# Mutating a minibinder against an OsmC family peroxiredoxin

The target was a bacterial OsmC family peroxiredoxin.

Target sequence: MEQTPPPVKKYKTFSFGTSLEWSGDRQGTARSEGKPDIAVSSPPEFKGIPGVWSPEDFFVSSVEQCTMTTFLAFGLRKGIPLKSYRSTAEGTLEFADGGYRFTHIVLRPAVTVGPEWTAAQVEELFHQAHDGCLIAASMRTEVVIEPVITIA

Starting binder: QPEVVRGRITQEDRRRYRRERRGLLRLFRAALGPGYTEEQIEQLVRPVLVWRIERRLARRQGATDEQLREEFGPPLSQRIIREAQ

This is the structural model for those sequences.
């Protein structure tokens, strides 16, 4: 009895590119095609300047942004009556496993959703967003979401 | 009055959610058969996931095992499957 081989599944690959140019001291300009330039620096903790985005800020912000966009992708498709979404995030950089790394990031989204939905439905979307967040899946850092959900 | 709910979703919660959703999809596919599309199956599974979150929220607010049994009853997945058959 002959067996056919299983079909080979093909998955689309996506590429994302940036560039970086030194501008003196521990500073530079980050660029990506078609986007505004971003001034960057080491953080003040590592002898950079205050008031400028750092690699640490981008690392934390990347998963914060991804959580929101994933939440929106699922929620808007389901007709969520979203009135507002804002968040803060905090990353912990500490000595672990023979070196410094980001061990934890806590995301603190605050959302207001109309009364057509329950808080449990909104929390389920955060679970779905956490599961579906590609940035969180790509890092060793433990990511925790502490949402505040207002139904109004 | 606005309702305000504070939550916490850890990596362990992420793994549990993934496992629960995958298990429910498998259960519903097997129980309901080829007459249901994947979209229909997903629509039936979501209320179960929400029901489980509601139950956990009630526990977090102090509900006892007896109160949970009375308010939420037997597993919602079983009820939905029975009604769909």

All structures and binding effects described here were computed, not measured.

## 1. E54Q/R60Y

In the binder's second helix, Glu54 rested against target Ala120, and Arg60 grazed target Glu123. Relative to the starting design, E54Q/R60Y weakened the predicted interaction. Gln54 still touched Ala120, while Tyr60 found no steady partner. Removing two charges may have mattered, but the contacts offered little explanation.

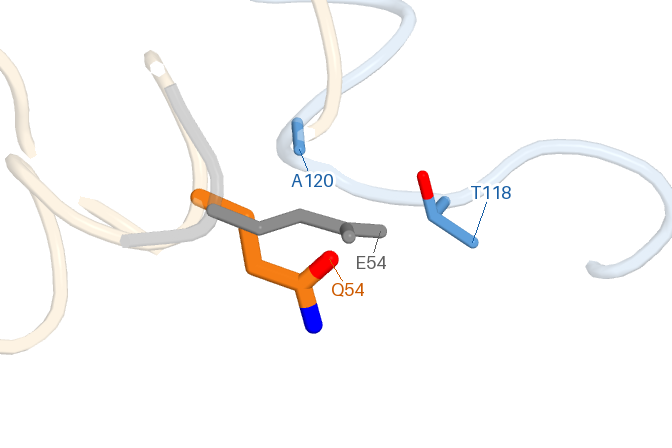
E54Q beside target Thr118 and Ala120, with the old side chain gray, the new one orange and target residues blue. Here and below, any dashes link polar atoms that lie close in one sampled model; the description keeps to bonds found in a majority of the models.

## 2. E3D/Y17L

Glu3, in the binder's strand, made a backbone hydrogen bond with target Ile151. Tyr17, in its first helix, hydrogen-bonded to target Glu124 and lay against His127, Gln128 and Asp131. Placed in the incumbent, still the starting design, E3D/Y17L shifted predicted binding sharply for the worse. The complex could not be modelled reliably. Leucine lacks tyrosine's ring and hydroxyl, a plausible cost, although Asp3 may have contributed.

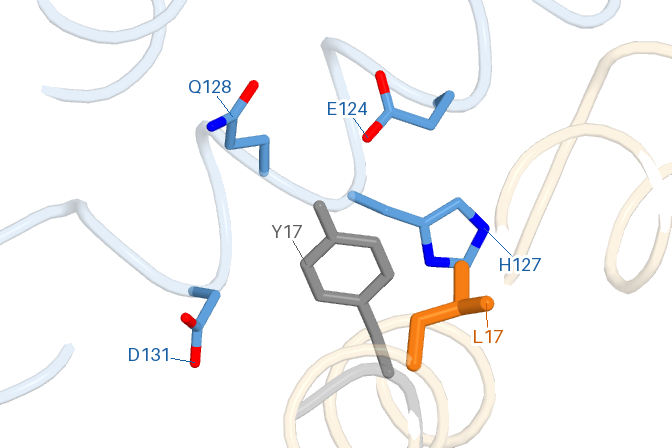
Y17L laid onto the earlier design's pose, near target Glu124, His127, Gln128 and Asp131.

## 3. Y17R/I81F

This variant replaced the same tyrosine along with Ile81, which sat in the binder's fourth helix without steady target contact. Its predicted binding fell far short of the incumbent's. Again no trustworthy pose emerged. Flexible arginine may be a poor substitute for a flat ring, or Phe81 may have disturbed the binder's fold.

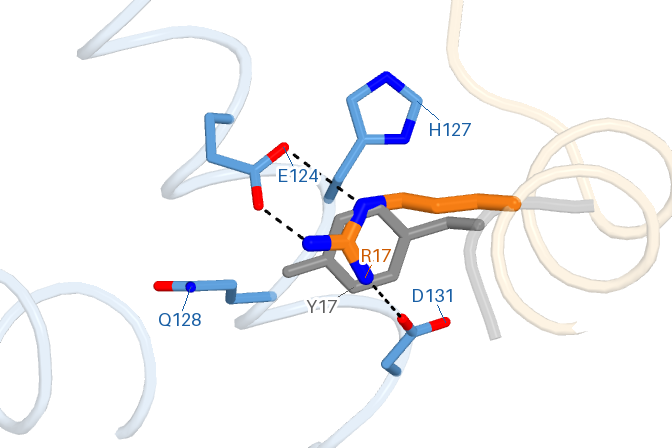
Y17R with target Glu124, His127, Gln128 and Asp131.

## 4. V4H/G7F

In the binder's strand, Val4 brushed target Val148, Ile149 and Thr150, and Gly7 paired its backbone with target Pro147. In the modelled complex, V4H/G7F bound less favorably than the incumbent. His4 hydrogen-bonded to Thr150, and Phe7 added contacts with target Ala119, Glu123, Pro147 and Ile149. However, binder Ile9 lost target His130, and binder Leu57 lost target Ala120. The bulky ring may have crowded its neighbors.

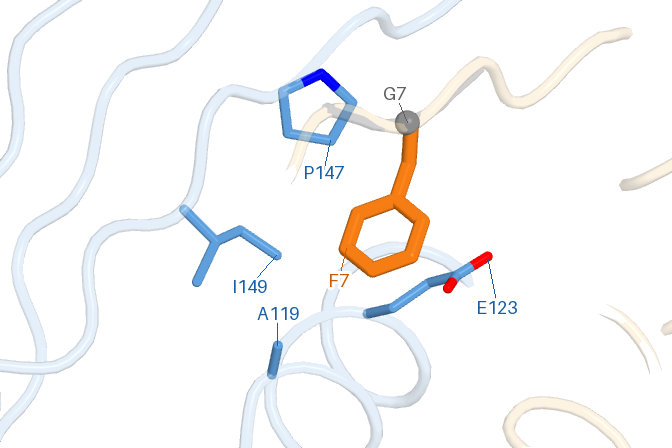
G7F among target Ala119, Glu123, Pro147 and Ile149.

## 5. E3R/E54V

Binder Glu3 paired with target Ile151 through its backbone, and binder Glu54 leaned on target Ala120. For E3R/E54V, the predicted strength of binding shrank. Arg3 kept the pairing, but Val54 hardly reached Ala120, and binder Ile53 and Leu57 lost that residue too. Loosening of the second helix probably outweighed a few gains elsewhere.

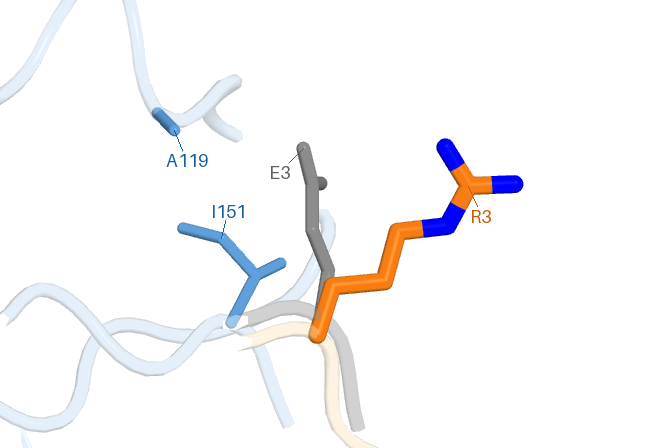
E3R beside target Ala119 and Ile151.

## 6. Q11D/D13Q

In the binder's first helix, Gln11 touched target Glu142, and Asp13 skimmed target His127. Predicted binding under Q11D/D13Q was essentially preserved, and the incumbent stayed. Asp11 put a like charge near Glu142, and binder Arg14 lost its hydrogen bonds to the backbone of target His130 and Asp131. Either these changes cost little, or new contacts, such as binder Arg46 with target Trp117, offset them.

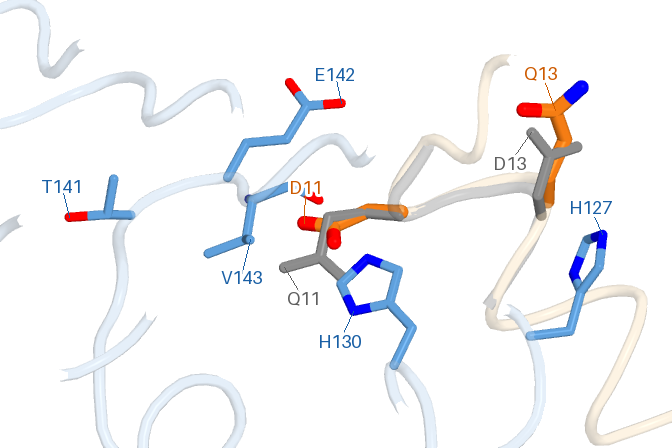
Q11D and D13Q near target His127, His130, Thr141, Glu142 and Val143.

## 7. L49M/R60K

Leu49 and Arg60, in the binder's second helix, only just reached target Glu124 and Glu123, respectively. Relative to the incumbent, L49M/R60K made the predicted interaction neither stronger nor weaker, and it was not kept. Met49 remained marginal and Lys60 had no steady contact, so these conservative swaps apparently changed little.

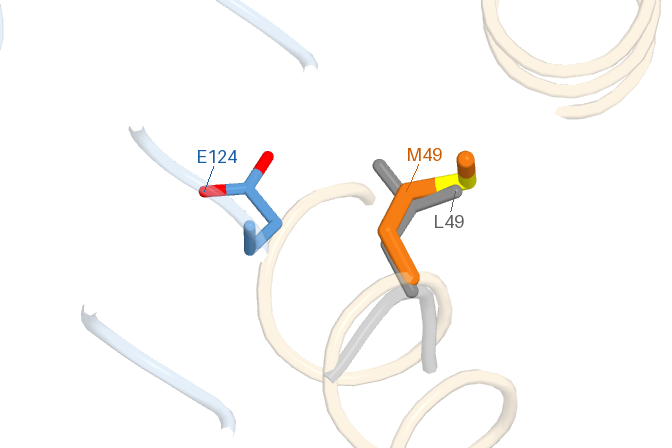
L49M beside target Glu124.

## 8. R46E/V50A

In the binder's second helix, Arg46 formed a salt bridge with target Glu124 and a hydrogen bond to the Gln121 backbone, despite lying against positively charged Lys78. Binder Val50 nestled against target Ala120, Gln121 and Glu124. Introduced into the incumbent, R46E/V50A greatly worsened predicted binding. No dependable pose was found. Glutamate could repel Glu124, and alanine could leave a gap, but their effects could not be separated.

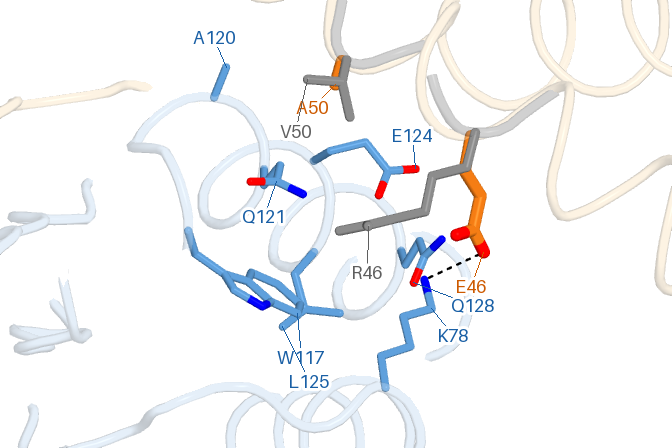
R46E and V50A with target Lys78, Trp117, Ala120, Gln121, Glu124, Leu125 and Gln128.

## 9. G7V/R14M

Binder Gly7 offered only its backbone to target Pro147, while Arg14, in the first helix, hydrogen-bonded to the backbone of target His130 and Asp131. The G7V/R14M variant was predicted to outperform the incumbent, and it took over. Val7 kept the pairing and added contacts with Pro147 and target Glu123. Met14 lay against His130 without the hydrogen bonds, and binder Ile9 and Tyr17 shed some contacts. Valine suits strands and may have filled space that phenylalanine overfilled, though Met14 could share the credit.

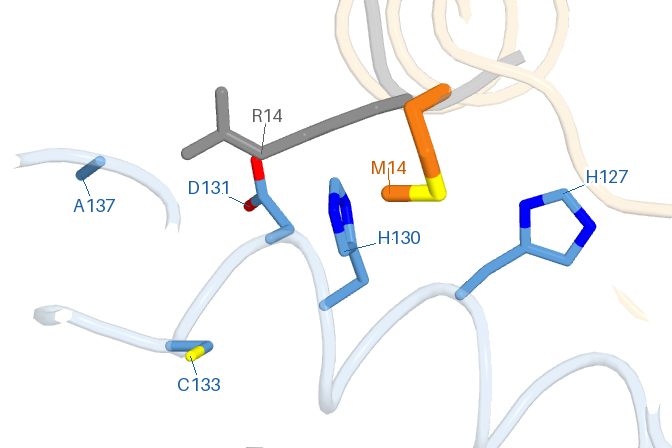
R14M near target His127, His130, Asp131, Cys133 and Ala137.

## 10. P2E/G35L

Both positions lay in binder loops: Pro2 lightly touched target Thr150, Ile151 and Ala152, and Gly35 had no steady contact. In the modelled complex, P2E/G35L bound less favorably than the new incumbent. Glu2 settled against Thr150, and Leu35 engaged nothing. The contacts did not explain the decline, though proline and glycine often help shape loops.

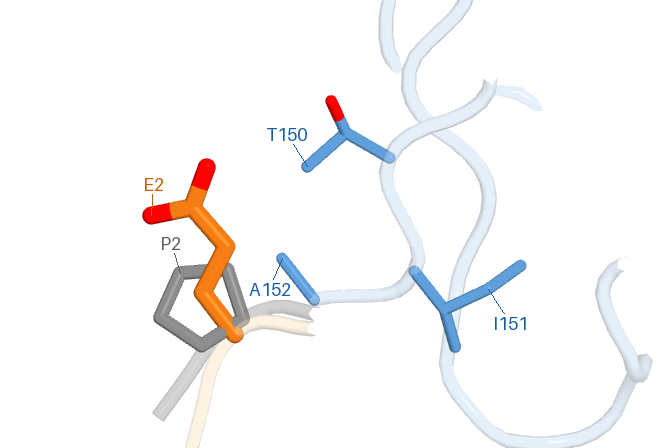
P2E beside target Thr150, Ile151 and Ala152.

## 11. I9L/I53M

Ile9, in the binder's strand, touched target His127 and Pro147 and paired with the Ile145 backbone. Ile53, in its second helix, covered target Ala120, Glu123 and Glu124. With I9L/I53M, computed binding strength dropped. Leu9 kept the pairing but traded Pro147 for contacts with Glu123 and Ile145, and Met53 traded Ala120 for His127. Isoleucine's branched shape may have fitted one or both sites better.

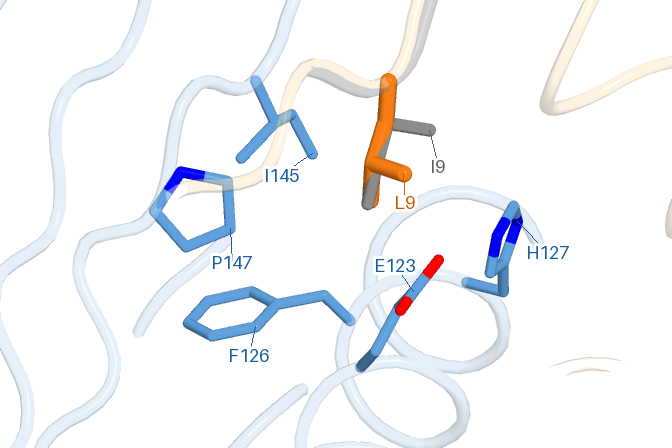
I9L among target Glu123, Phe126, His127, Ile145 and Pro147.

## 12. R6Y/R46K

Arg6, in the binder's strand, lay against target Val148, while binder Arg46 bonded to target Glu124 and Gln121. Predicted binding under R6Y/R46K was impaired. Tyr6 retained Val148, but Lys46 lost both bonds while staying close to target Lys78. Lysine probably kept the repulsion without arginine's reach and multiple hydrogen-bond donors.

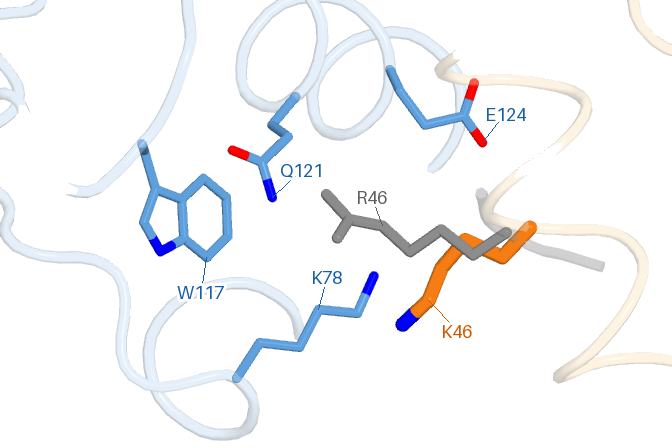
R46K with target Lys78, Trp117, Gln121 and Glu124.

## 13. Q11A/I53R

Binder Gln11 touched target Glu142, and binder Ile53 spanned target Ala120, Glu123 and Glu124. Compared with the incumbent, Q11A/I53R made the predicted interaction much weaker. Ala11 still met Glu142, and Arg53 formed salt bridges with Glu123 and Glu124 and a hydrogen bond to target His127. Yet both Arg53 and binder Val50 were out of contact with Ala120, and binder Arg46 lost its salt bridge. The new charge pairs seemingly could not replace snug nonpolar packing.

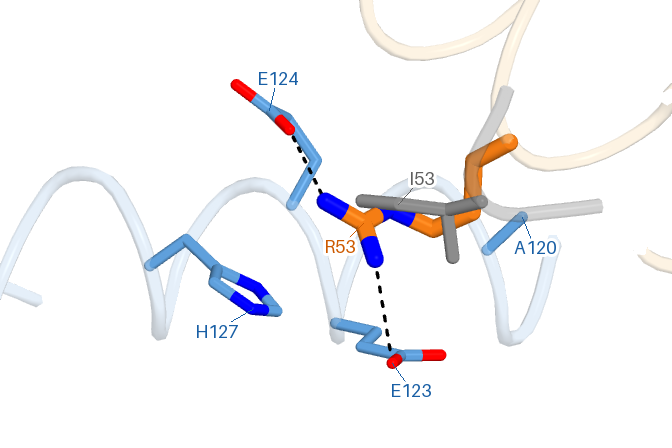
I53R among target Ala120, Glu123, Glu124 and His127.

## 14. E3S/Y17D

Binder Glu3 paired with target Ile151, while binder Tyr17 hydrogen-bonded to target Glu124 and touched His127 and Gln128. Placed in the incumbent, E3S/Y17D shifted computed binding very unfavorably. Ser3 preserved the pairing, but Asp17 retained only His127 and brought a negative charge near Glu124. Lost ring contacts and repulsion were the likely causes.

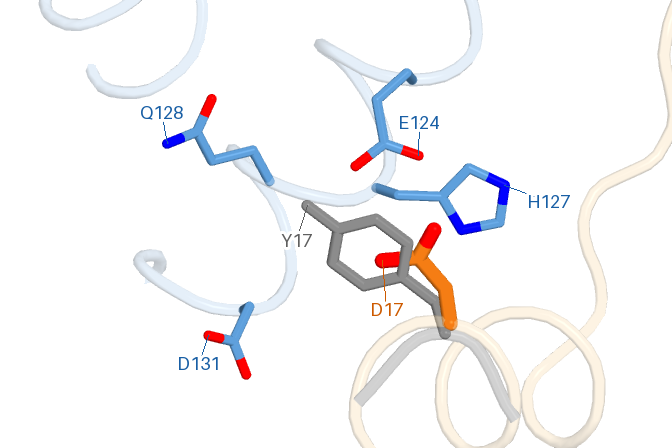
Y17D near target Glu124, His127, Gln128 and Asp131.

## 15. V4P/Y17K

Here the binder's Tyr17 changed along with Val4, which grazed the target's strand around Ile149. The variant's predicted binding lagged far behind the incumbent's, and its pose was uncertain. Proline can disrupt a strand, so lysine was not necessarily responsible. Still, nonpolar, negative and positive replacements for Tyr17 had all accompanied large predicted losses, suggesting that the ring mattered.

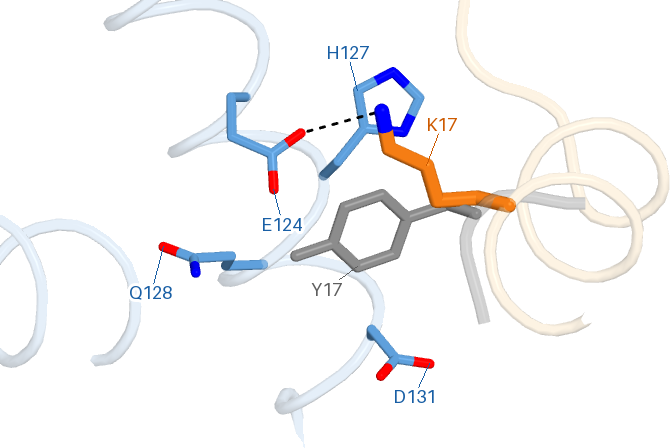
Y17K with target Glu124, His127, Gln128 and Asp131.

## 16. E3Y/L49R

Binder Glu3 contributed just its backbone bond to target Ile151, and binder Leu49 scarcely reached target Glu124. In the modelled complex, E3Y/L49R bound far more favorably than the incumbent and replaced it. Tyr3 kept the pairing, lay against target Ala119 and Ile151, and hydrogen-bonded to the Ala119 backbone. Arg49 formed a salt bridge with Glu124, and binder Arg56 gained one with target Glu123, while binder Tyr17 left Glu124 and Gln128 for target Asp131. Both mutations plausibly helped, one covering a nonpolar patch and the other complementing an acidic one.

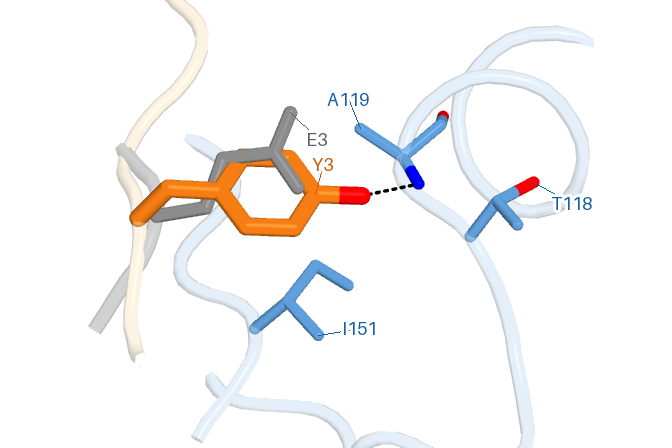
E3Y beside target Thr118, Ala119 and Ile151.

## 17. V7R/R8A

In the binder's strand, Val7 touched target Glu123 and paired with Pro147, while Arg8 lay along target Val144 and formed a salt bridge with Glu146. For V7R/R8A, predicted binding strength fell steeply. Arg7 gained a salt bridge to Glu123 but lost the backbone pairing, and Ala8 made only glancing contacts. Binder Arg56 lost its bridge to Glu123, and binder Leu57 lost target Ala120. One new charge pair apparently could not pay for a loosened strand.

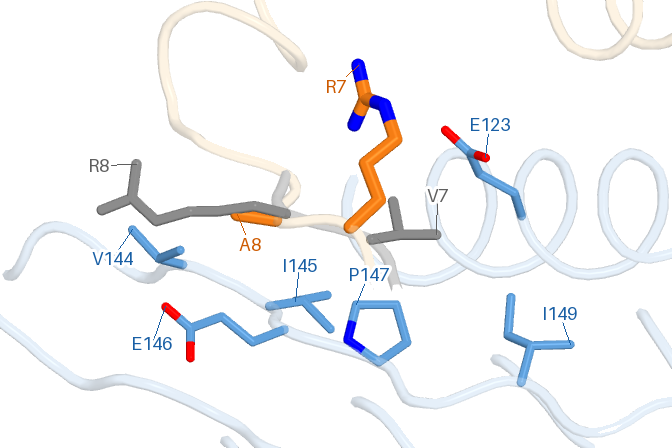
V7R and R8A with target Glu123, Val144, Ile145, Glu146, Pro147 and Ile149.

## 18. Y3F/R26S

Binder Tyr3 hydrogen-bonded to the backbone of target Ala119, whereas Arg26, in the first helix, had no steady target contact. Predicted binding under Y3F/R26S was impaired. Phe3 still touched Ala119 and target Ile151 but lacked that hydrogen bond, and binder Pro2 lost target Ala152. The missing hydroxyl was the simplest explanation, although Ser26 might have destabilized its helix.

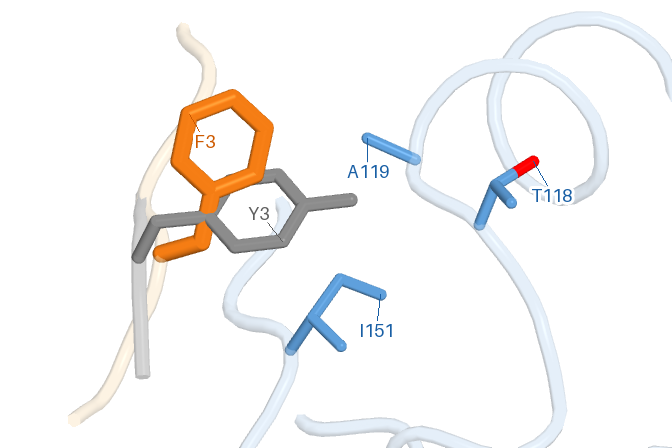
Y3F beside target Thr118, Ala119 and Ile151.

## The resulting design

The best design was variant 16, carrying E3Y/G7V/R14M/L49R. It had a confidently modelled interface and was predicted to bind far better than the starting design.

Final binder: QPYVVRVRITQEDMRRYRRERRGLLRLFRAALGPGYTEEQIEQLVRPVRVWRIERRLARRQGATDEQLREEFGPPLSQRIIREAQ

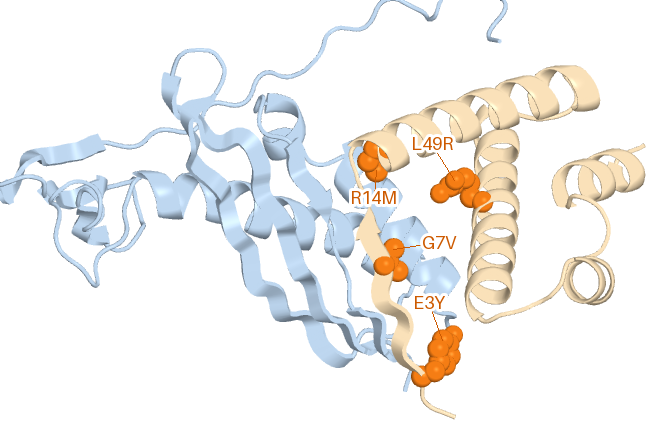
The final complex, with the target pale blue, the binder pale orange and the mutated side chains as orange spheres.

## What the target wants

Because mutations came in pairs, single-position preferences remained inferences. The predictions favored a binder strand whose residues 3, 5, 7 and 9 paired with the backbone of target Ile151, Ile149, Pro147 and Ile145. Along that strand, they favored tyrosine at 3 for its ring and hydroxyl, compact valine at 7, arginine at 8 opposite target Glu146, and isoleucine at 9.

Against the target's helix, they favored keeping binder Tyr17 on His127 and Asp131, with Met14 nearby, and branched nonpolar Val50 and Ile53 around Ala120. Arginines suited the surrounding binder positions: 18 at target Asp131, 46 at Gln121, 49 at Glu124 and 56 at Glu123.

The predictions argued against replacing binder Tyr17, putting bulky residues at 7, or swapping Arg46 for lysine or glutamate. New salt bridges looked useful at an underused position such as 49, but not where they displaced close packing, as at 7 and 53.